# Fitting an antibody Fv to a helix-turn-helix protein

A lysine on one of the target's helices was the most distinctive feature of this site, offering a long, greasy stalk with a positive charge at its tip. The target was a helix-turn-helix protein from Anatilimnocola aggregata, possibly just one domain of it.

Target sequence: MSLEDQLRTAIKDSGQPGLAIAKATGVSQPAISRFLSGEDIRFSAASKLAEYFGLELRPVDQKAKKPAPKR

Starting Fv: VH: QVQLVQSGAEVKKPGASVKVSCRASGYSLYKKLMHWVRQAPGQGLEWMGWSVGISGRTNYTQKFQGRVTLTTDTSINTAYMELSRLRPDDTAVYYCARELVTENGAVFFDPWGQGTLVTVSS VL: QSVLTQPPSASGSPGQSVTISCTGTSNDVRLLDGVSWYQHHPGKAPKLMIYEVSKRASGVPDRFSGSKSGNTASLTVSGLQAEDEADYYCNSHLVDDKEVFGGGTKLTVL

This is the structural model for those sequences.
Amino acid sequence: MSLEDQLRTAIKDSGQPGLAIAKATGVSQPAISRFLSGEDIRFSAASKLAEYFGLELRPVDQKAKKPAPKR
Amino acid sequence: QVQLVQSGAEVKKPGASVKVSCRASGYSLYKKLMHWVRQAPGQGLEWMGWSVGISGRTNYTQKFQGRVTLTTDTSINTAYMELSRLRPDDTAVYYCARELVTENGAVFFDPWGQGTLVTVSS
Amino acid sequence: QSVLTQPPSASGSPGQSVTISCTGTSNDVRLLDGVSWYQHHPGKAPKLMIYEVSKRASGVPDRFSGSKSGNTASLTVSGLQAEDEADYYCNSHLVDDKEVFGGGTKLTVL
């Protein structure tokens, strides 16, 4: 799933009104609506939306190199 | 249960500042807008502005621009309204109110704080 | 002056109906599409009665109803009771994310 699709899914699954998201984040309601319909969005706006939904970019985990837990 | 509890009444002289607190319980101020509304004696409700914790964004009515500062401290789930250069006609009951928004974009306020009387007199 | 105009007073006898109006000063009828109504008894916090024109808040009796026609929203209180005596305010959300209240209507139960 693309990063864009993950963010669109978070917005849709939240059930929150677009106006409430827009006022809290500063991302315009039309920009959110166009993004949900499949259009591109500025990366700065995507970052604000991701913060609002508790999302972050993470490196892909490397397999088999994890050290054993200390105990 | 959602509650908003405001700080106690204040008496100030003209030229001073006042800072009213509004502590929320039952929900987080991080993502939700808090509004401030006042009522002077014999007057109606007057909207002052809103703030939100996550972005620090604010919006003030023109009348209070430059005199009002709205803030949120999410670590203690408390919103603040500070009004500077107080005048006798700033005597009012000050309310905080939680914003709610419908799916159609209708904005409304529920609940309200109990109100804080600020008296400005020489 | 307020963008929303309310009559300063209204009255009715117990058991009757009263309608309080809230009229926008602009020709944009969409101003009132999200109107909400608040009951305010002196010394208490305002209480939400109606939101989004006609939706009753939780715990509000169905004798309170809201409607809108053109550039005017209305709050109707039927079956008037003594405790309905209060100030009533309409509120609208503005395009620049500001809010405005009407001037308020003092409802007297005779």
């Amino acid at each position: 799933m693309s990063l864009e699709d993950q963010l669109r899914t978070a917005i849709k699954d939240s059930g929150q009104p677009g106006l409430a998201i827009a006022k809290a984040t500063g991302v315009s309601q039309p920009a959110i609506s166009r993004f949900l319909s499949g259009e591109d969005i500025r990366f700065s706006a995507a970052s604000k939306l991701a913060e609002y939904f508790g999302l972050e970019l993470r490196p892909v985990d490397q397999k088999a190199k994890k050290p054993a837990p200390k105990r | 249960q959602v509650q908003l509890v405001q700080s106690g009444a204040e008496v100030k002289k003209p030229g001073a500042s006042v800072k009213v607190s509004c502590r929320a319980s039952g929900y987080s101020l991080y993502k939700k807008l808090m509004h401030w509304v006042r009522q002077a004696p014999g007057q109606g409700l007057e909207w002052m502005g809103w703030s939100v914790g996550i972005s620090g964004r604010t919006n003030y009515t023109q009348k209070f621009q430059g005199r009002v500062t709205l803030t949120t401290d999410t670590s203690i789930n408390t919103a603040y309204m500070e009004l500077s250069r107080l005048r006798p006609d700033d005597t009012a009951v000050y309310y905080c109110a939680r914003e709610l928004v419908t799916e159609n974009g209708a904005v409304f306020f529920d609940p309200w704080g109990q109100g804080t009387l600020v008296t400005v007199s020489s | 002056q307020s963008v929303l105009t309310q009559p300063p007073s209204a009255s009715g006898s117990p058991g009757q109906s009263v309608t309080i109006s809230c009229t926008g000063t602009s020709n944009d009828v969409r101003l009132l599409d999200g109107v909400s109504w608040y009951q305010h008894h002196p010394g208490k916090a305002p209480k939400l009665m109606i939101y989004e024109v006609s939706k009753r808040a939780s715990g509000v009796p169905d004798r309170f109803s809201g409607s809108k026609s053109g550039n005017t929203a209305s709050l109707t209180v039927s079956g008037l009771q003594a405790e309905d005596e209060a100030d009533y305010y309409c509120n609208s959300h503005l395009v620049d994310d500001k809010e405005v209240f009407g001037g308020g209507t003092k409802l007297t139960v005779l």

Every structure and outcome here was computed, so all statements about binding are predictions. Numbering runs sequentially along each chain, without an antibody numbering scheme.

That lysine, target K23, lay against heavy-chain L33 and W50 and light-chain H93 and D97, and formed a salt bridge with heavy-chain E99. CDR-H2 covered target A24, CDR-H3 covered P17, L19 and A20, and CDR-H1 reached Y52. Each mutant was compared with the template, meaning the best design so far, initially the starting Fv.

## Heavy-chain R57→W and G105→A, light-chain D97→N

This mutant was a poorer predicted binder and was dropped. It could not be placed reliably on the target, so its contacts were unknown. Heavy-chain R57 in CDR-H2 had hydrogen-bonded to the target K23 backbone and rested on G26, a reach that rigid tryptophan might not match. Light-chain D97→N removed a negative charge beside K23, while heavy-chain G105 had only grazed target L19.

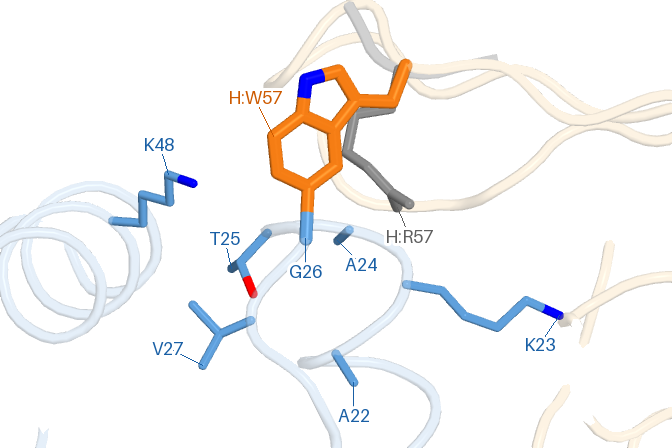
Heavy-chain R57→W near target K23, A24 and G26, with the old side chain gray, the new one orange and target residues blue. Here and below, any dashes link polar atoms that lie close in one sampled model; the text counts only contacts that most of the models share.

## Heavy-chain L33→F, I54→T and R57→S

These replacements were expected to reduce affinity sharply, and gave no dependable pose. Heavy-chain L33 in CDR-H1 had fitted against target K23 and A24, where a phenyl ring may have been too bulky. Threonine offered less nonpolar surface than heavy-chain I54 for target A24, E51 and Y52, and serine was probably too short to keep the backbone hydrogen bond of heavy-chain R57.

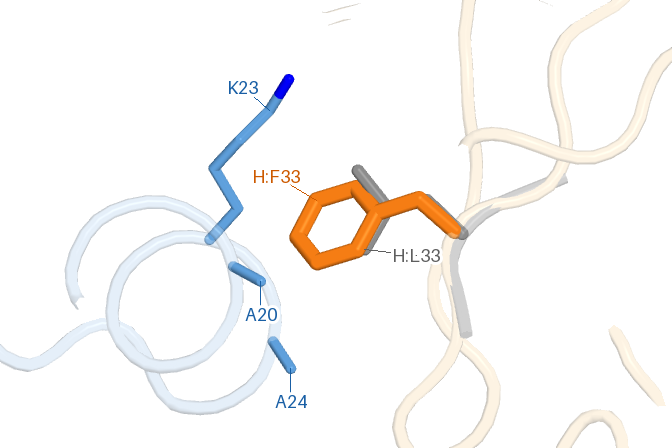
Heavy-chain L33→F, laid onto the template's pose, beside target A20, K23 and A24.

## Heavy-chain S55→I and E99→D, light-chain H93→P

The mutant came out far behind in the prediction, with its binding mode unresolved. Isoleucine lacked the hydroxyl with which heavy-chain S55 had presumably bonded to the target A24 backbone. Aspartate kept the charge of heavy-chain E99 but shortened its reach toward target K23. Proline could have distorted CDR-L3, where light-chain H93 had contacted target L19 and K23.

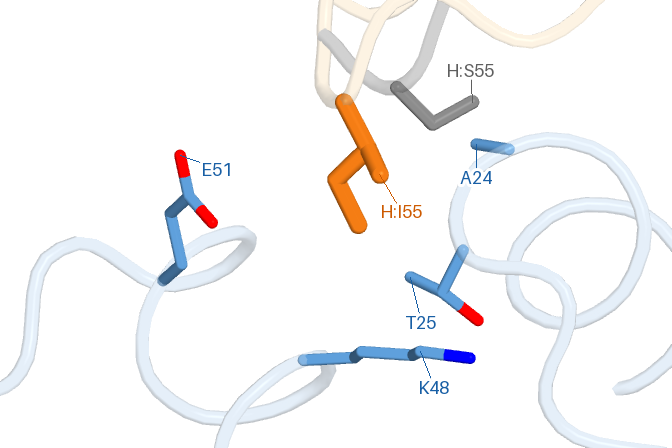
Heavy-chain S55→I near target A24, T25, K48 and E51.

## Heavy-chain W50→Y and E99→Q

Conservative as it looked, this pair made a much poorer predicted binder that found no convincing placement. Both positions had faced target K23, with heavy-chain W50 lying against it and heavy-chain E99 pairing with its charge. A smaller ring and a neutral amide probably held the lysine less well, though their effects could not be separated.

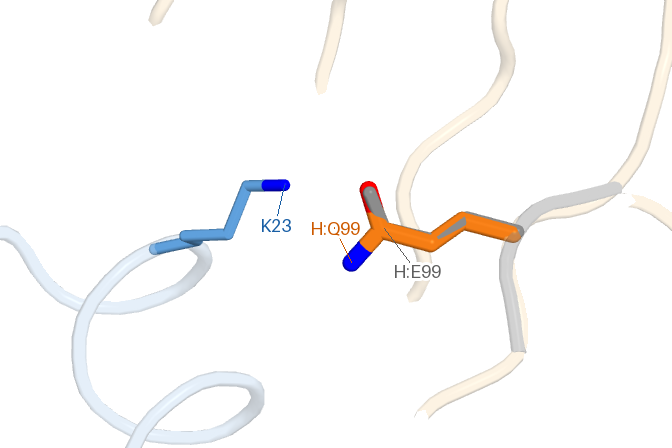
Heavy-chain E99→Q, overlaid on the template's pose, with target K23.

## Heavy-chain M34→V

This replacement was expected to enhance affinity, and the mutant became the template. Neither methionine nor valine at this CDR-H1 position made lasting contact with the target, so the contacts did not explain the gain. The position usually points into the antibody core, and valine may have subtly adjusted the neighboring heavy-chain L33.

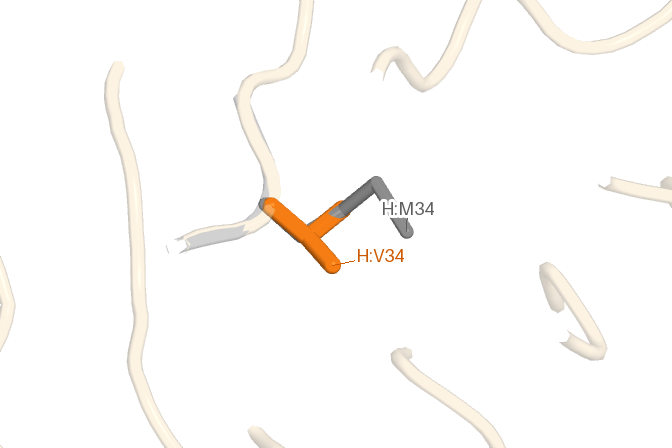
Heavy-chain M34→V, with no target residue close enough to draw.

## Heavy-chain E103→Q and G105→D

The pair came out ahead in the prediction and was carried forward. Before, these CDR-H3 residues had only brushed target P17 and L19, respectively. Now heavy-chain Q103 hydrogen-bonded to the target G15 backbone, which suits an amide that can donate to a carbonyl. Heavy-chain D105 lay against target L19 and hydrogen-bonded to its backbone and to Q29. The loop seemed to benefit from engaging polar groups it had left unused.

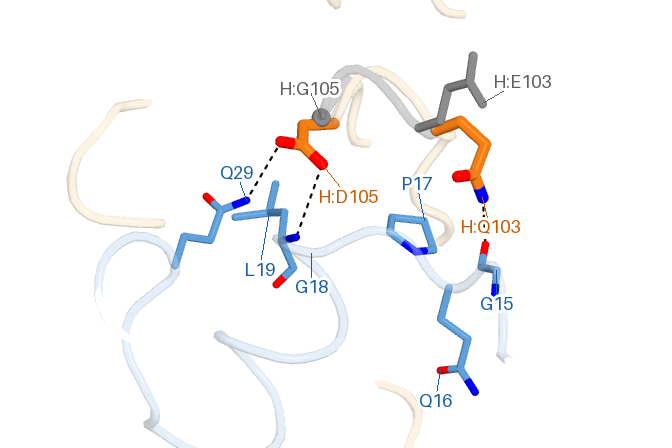
Heavy-chain G105→D and E103→Q near target G15, P17, L19 and Q29.

## Light-chain S54→T and E99→S

Predicted affinity was essentially unchanged, so the template stayed. Light-chain position 54 in CDR-L2 was off the interface either way, and serine gave up only the glancing contact of light-chain E99 with target K23. Elsewhere, heavy-chain E99 settled against K23, while heavy-chain D105 lost its bond to the target L19 backbone. These shifts were either minor or offset each other.

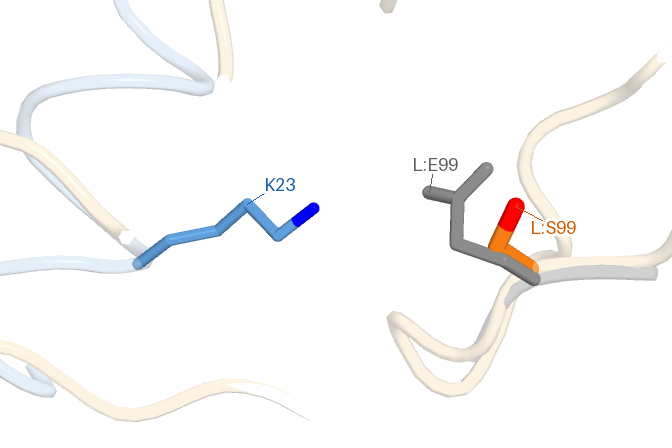
Light-chain E99→S beside target K23.

## Heavy-chain L33→K and I54→Y, light-chain D97→L

This mutant fell far behind in the prediction and had no trustworthy pose. Heavy-chain L33→K put a positive charge where leucine had touched target K23, and light-chain D97→L removed a negative one nearby, both plausibly unwelcome to a lysine. Tyrosine may also have fitted poorly where heavy-chain I54 had nestled among target A24, E51 and Y52.

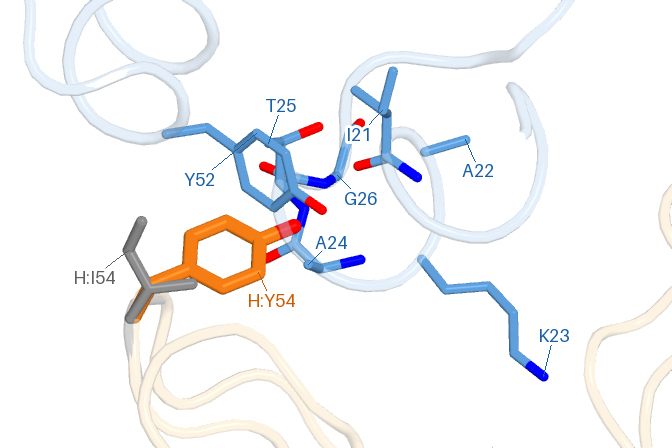
Heavy-chain I54→Y, laid onto the template's pose, near target A24, T25 and Y52.

## Heavy-chain V52→W and T102→M

A large reduction in affinity was predicted, and the complex could not be modelled with confidence. Heavy-chain V52 in CDR-H2 had sat against target A24. Alanine lets a partner approach the helix closely, so tryptophan probably lacked room. Heavy-chain T102 had merely skimmed target P17, making its replacement a less obvious suspect, though not a cleared one.

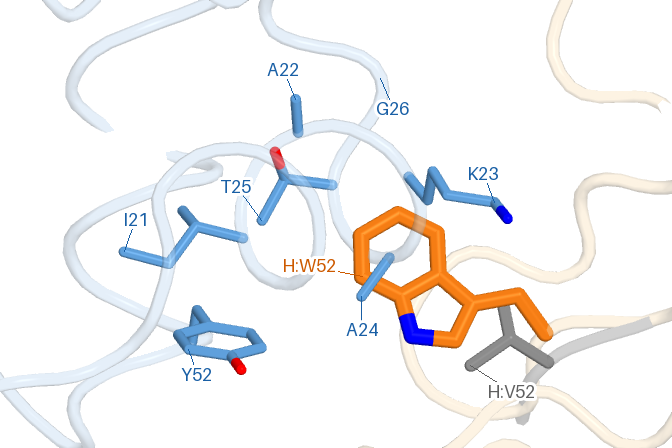
Heavy-chain V52→W, overlaid on the template's pose, near target K23, A24 and T25.

## Heavy-chain I54→R, V101→I and T102→K

The result was a far poorer predicted binder with an uncertain placement. Arginine might have paired with target E51, but it replaced the compact hydrophobic side chain of heavy-chain I54. In CDR-H3, isoleucine added bulk where heavy-chain V101 had fitted against target P17, L19 and A20, and lysine added charge near P17. Any of these could have contributed.

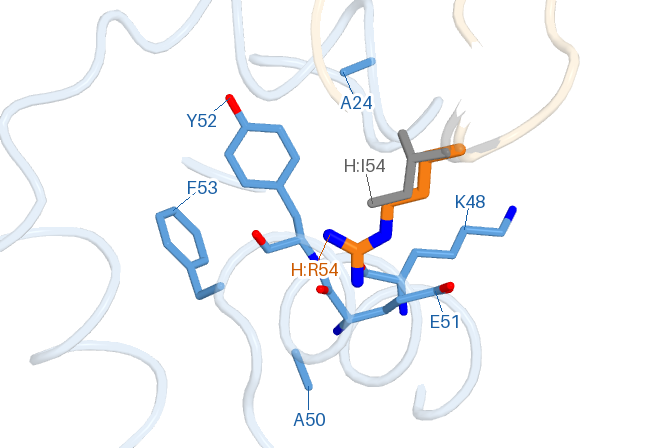
Heavy-chain I54→R, laid onto the template's pose, near target A24, K48, E51 and Y52.

## Heavy-chain Q103→R

The mutant finished about level in the prediction, and glutamine was retained. Arginine lost the hydrogen bond to the target G15 backbone and only grazed P17. That bond therefore seemed dispensable, hinting that heavy-chain D105 had mattered more in the earlier CDR-H3 gain, although it was never tested alone.

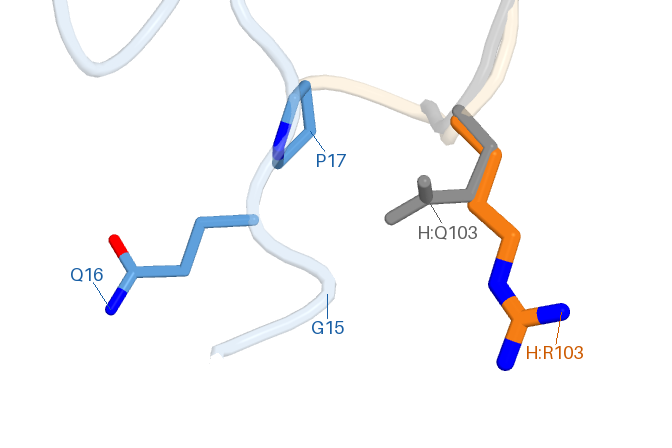
Heavy-chain Q103→R beside target G15, Q16 and P17.

## Heavy-chain Y30→R, light-chain V95→S and D97→E

Together these made a better predicted binder, which became the template. The contacts offered no clear reason. Heavy-chain Y30 in CDR-H1 had hydrogen-bonded to target E51, whereas arginine hardly touched it. Light-chain position 95 stayed off the interface, and light-chain E97 lay against target K23 as aspartate had. Longer-range attraction to E51, or glutamate's extra reach toward K23, might have helped.

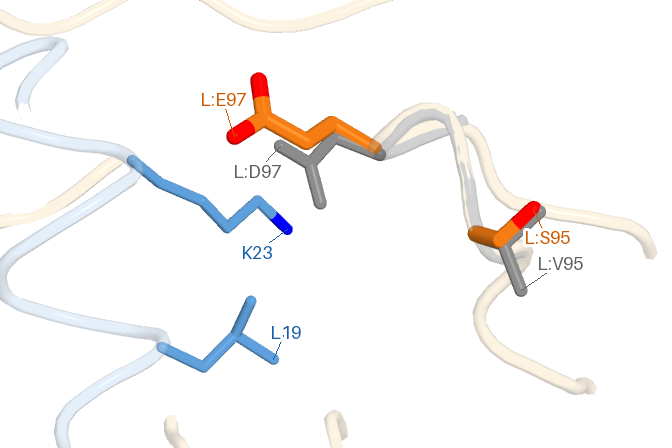
Light-chain D97→E and V95→S, with target L19 and K23.

## Heavy-chain F108→Y

Expected affinity hardly moved, and the replacement was not kept. Neither ring at this CDR-H3 position engaged the target consistently, so the added hydroxyl apparently had nothing there to bond with.

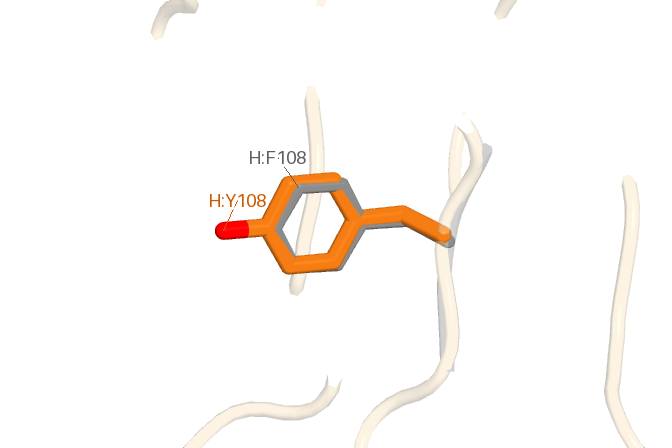
Heavy-chain F108→Y, with no target residue within drawing range.

## Heavy-chain G53→A, light-chain H93→D

This pair was expected to reduce affinity greatly. Light-chain D93 did form a salt bridge with target K23, in place of histidine's contact with L19. However, heavy-chain K31 lost both its packing and its backbone hydrogen bond with target Y52, and heavy-chain I54 left target A24. Heavy-chain position 53 had no persistent target contact itself, but glycine permits backbone angles that alanine resists, so CDR-H2 may have been strained.

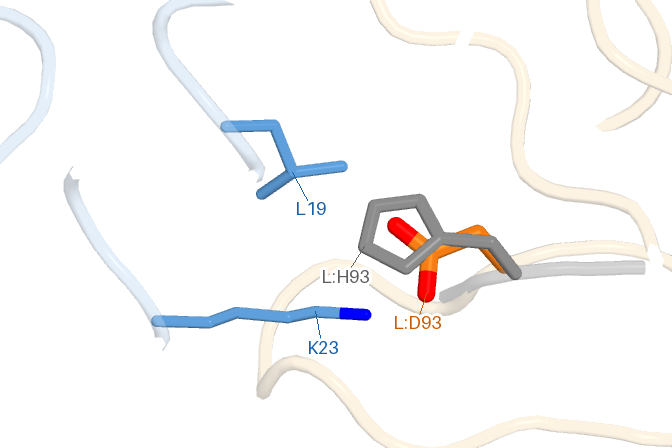
Light-chain H93→D with target L19 and K23.

## Heavy-chain G53→A, light-chain H93→D and E99→S

This combination also landed far behind the template in the prediction. Light-chain D93 again paired with target K23, and heavy-chain K31 and I54 lost the same contacts. Serine additionally removed a salt bridge to K23 that light-chain E99 made in this template. Since the other replacements had fared badly without it, that bridge's value remained unclear.

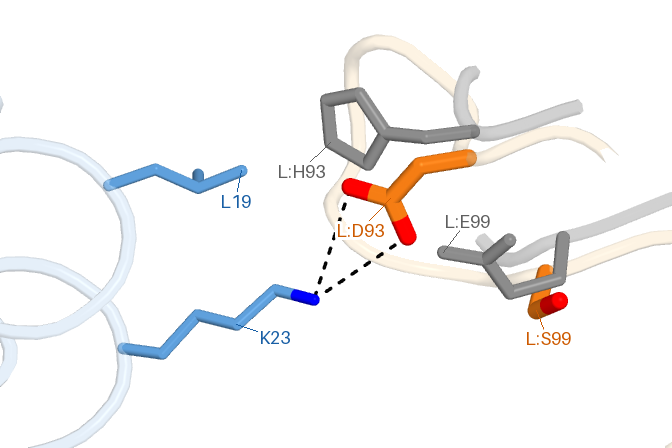
Light-chain H93→D and E99→S near target L19 and K23.

## Heavy-chain G53→A and G56→S, light-chain H93→D

Here predicted affinity roughly matched the template's, which stayed in place. Light-chain D93 still bridged to target K23, but heavy-chain K31 and I54 kept their contacts. Heavy-chain S55 gained contact with target T25, while heavy-chain W50 lost contact with K23.

Adding heavy-chain G56→S had thus offset the predicted cost of the other replacements, without the serine itself engaging the target. Perhaps it let CDR-H2 adopt a shape that accommodated alanine. Even so, the new salt bridge brought no net advantage.

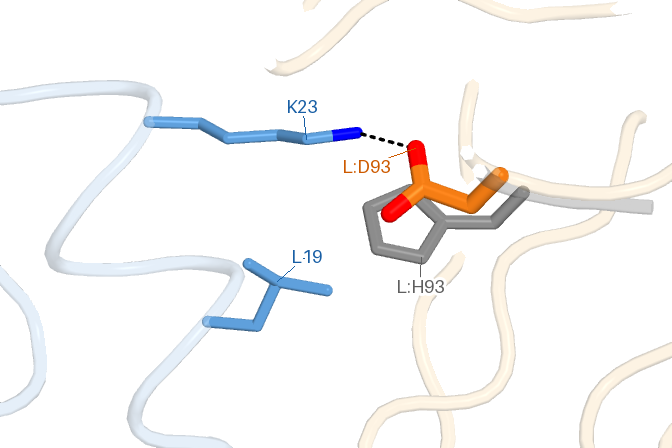
Light-chain H93→D in this mutant, beside target L19 and K23.

## Heavy-chain L33→P, light-chain D96→N and E97→D

The mutant came out behind in the prediction and was set aside. Heavy-chain P33 still touched target K23 but no longer reached A24, suggesting that proline filled leucine's space incompletely. Light-chain position 96 remained off the interface, and light-chain D97 still lay against K23. Because that reversal undid part of an earlier favorable set, proline could not take all the blame.

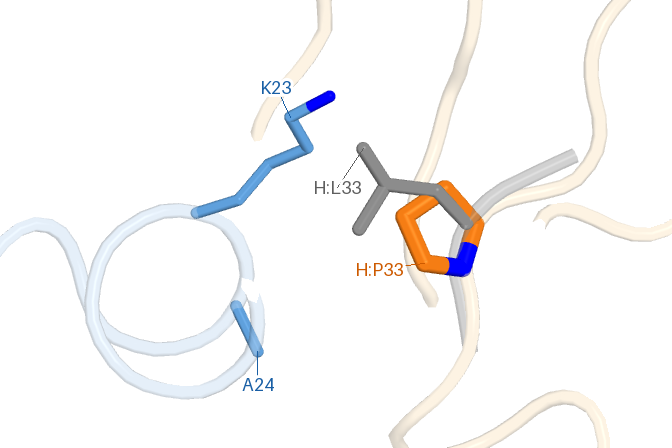
Heavy-chain L33→P against target K23 and A24.

## Light-chain V35→A and S54→T

These replacements left predicted affinity about the same and were not adopted. Neither the CDR-L1 nor the CDR-L2 position held onto the target before or after, consistent with such mild changes having little effect.

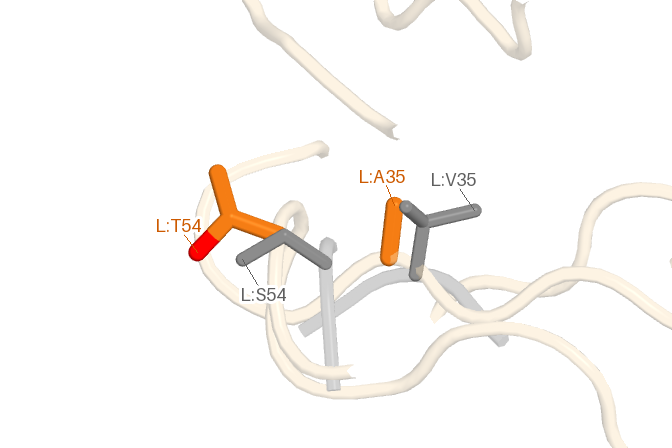
Light-chain V35→A and S54→T, with no target residue near enough to show.

## The resulting design

The best design carried heavy-chain Y30→R, M34→V, E103→Q and G105→D, plus light-chain V95→S and D97→E. It was a far better predicted binder than the starting Fv, with a confidently modelled interface.

Final Fv: VH: QVQLVQSGAEVKKPGASVKVSCRASGYSLRKKLVHWVRQAPGQGLEWMGWSVGISGRTNYTQKFQGRVTLTTDTSINTAYMELSRLRPDDTAVYYCARELVTQNDAVFFDPWGQGTLVTVSS VL: QSVLTQPPSASGSPGQSVTISCTGTSNDVRLLDGVSWYQHHPGKAPKLMIYEVSKRASGVPDRFSGSKSGNTASLTVSGLQAEDEADYYCNSHLSDEKEVFGGGTKLTVL

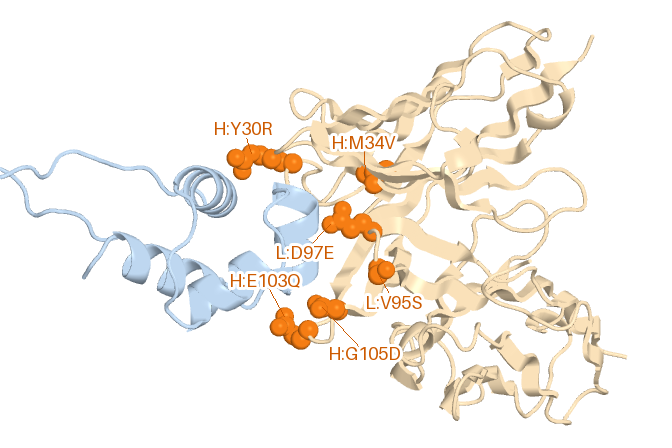
The whole final complex, with the target pale blue, the binder pale orange and side chains that differ from the start as orange spheres.

## What this target wanted from a binder

The predictions favored surrounding target K23 with nonpolar surface and negative charge. Heavy-chain L33 and W50 supplied the former, heavy-chain E99 and light-chain E99 made salt bridges, and light-chain E97 lay alongside.

Around target A24 they favored compact hydrophobic residues, heavy-chain V52 and I54, with heavy-chain S55, R57 and K31 hydrogen-bonding to the target backbone at A24, K23 and Y52, respectively. Near target L19 they favored heavy-chain V101 and light-chain H93 for packing, and a small acidic residue, heavy-chain D105, to reach target Q29. Heavy-chain position 103 accepted glutamine or arginine, and valine was preferred to methionine at heavy-chain position 34.

The predictions argued against adding bulk near target A24, shortening or neutralizing heavy-chain E99, placing positive charge beside target K23, and trading established packing for another salt bridge. Those warnings came from combined replacements, so they are less certain for any single position. The predicted gains came from the rim of the site and from supporting positions, with the heavy-chain core around target K23 and A24 left intact.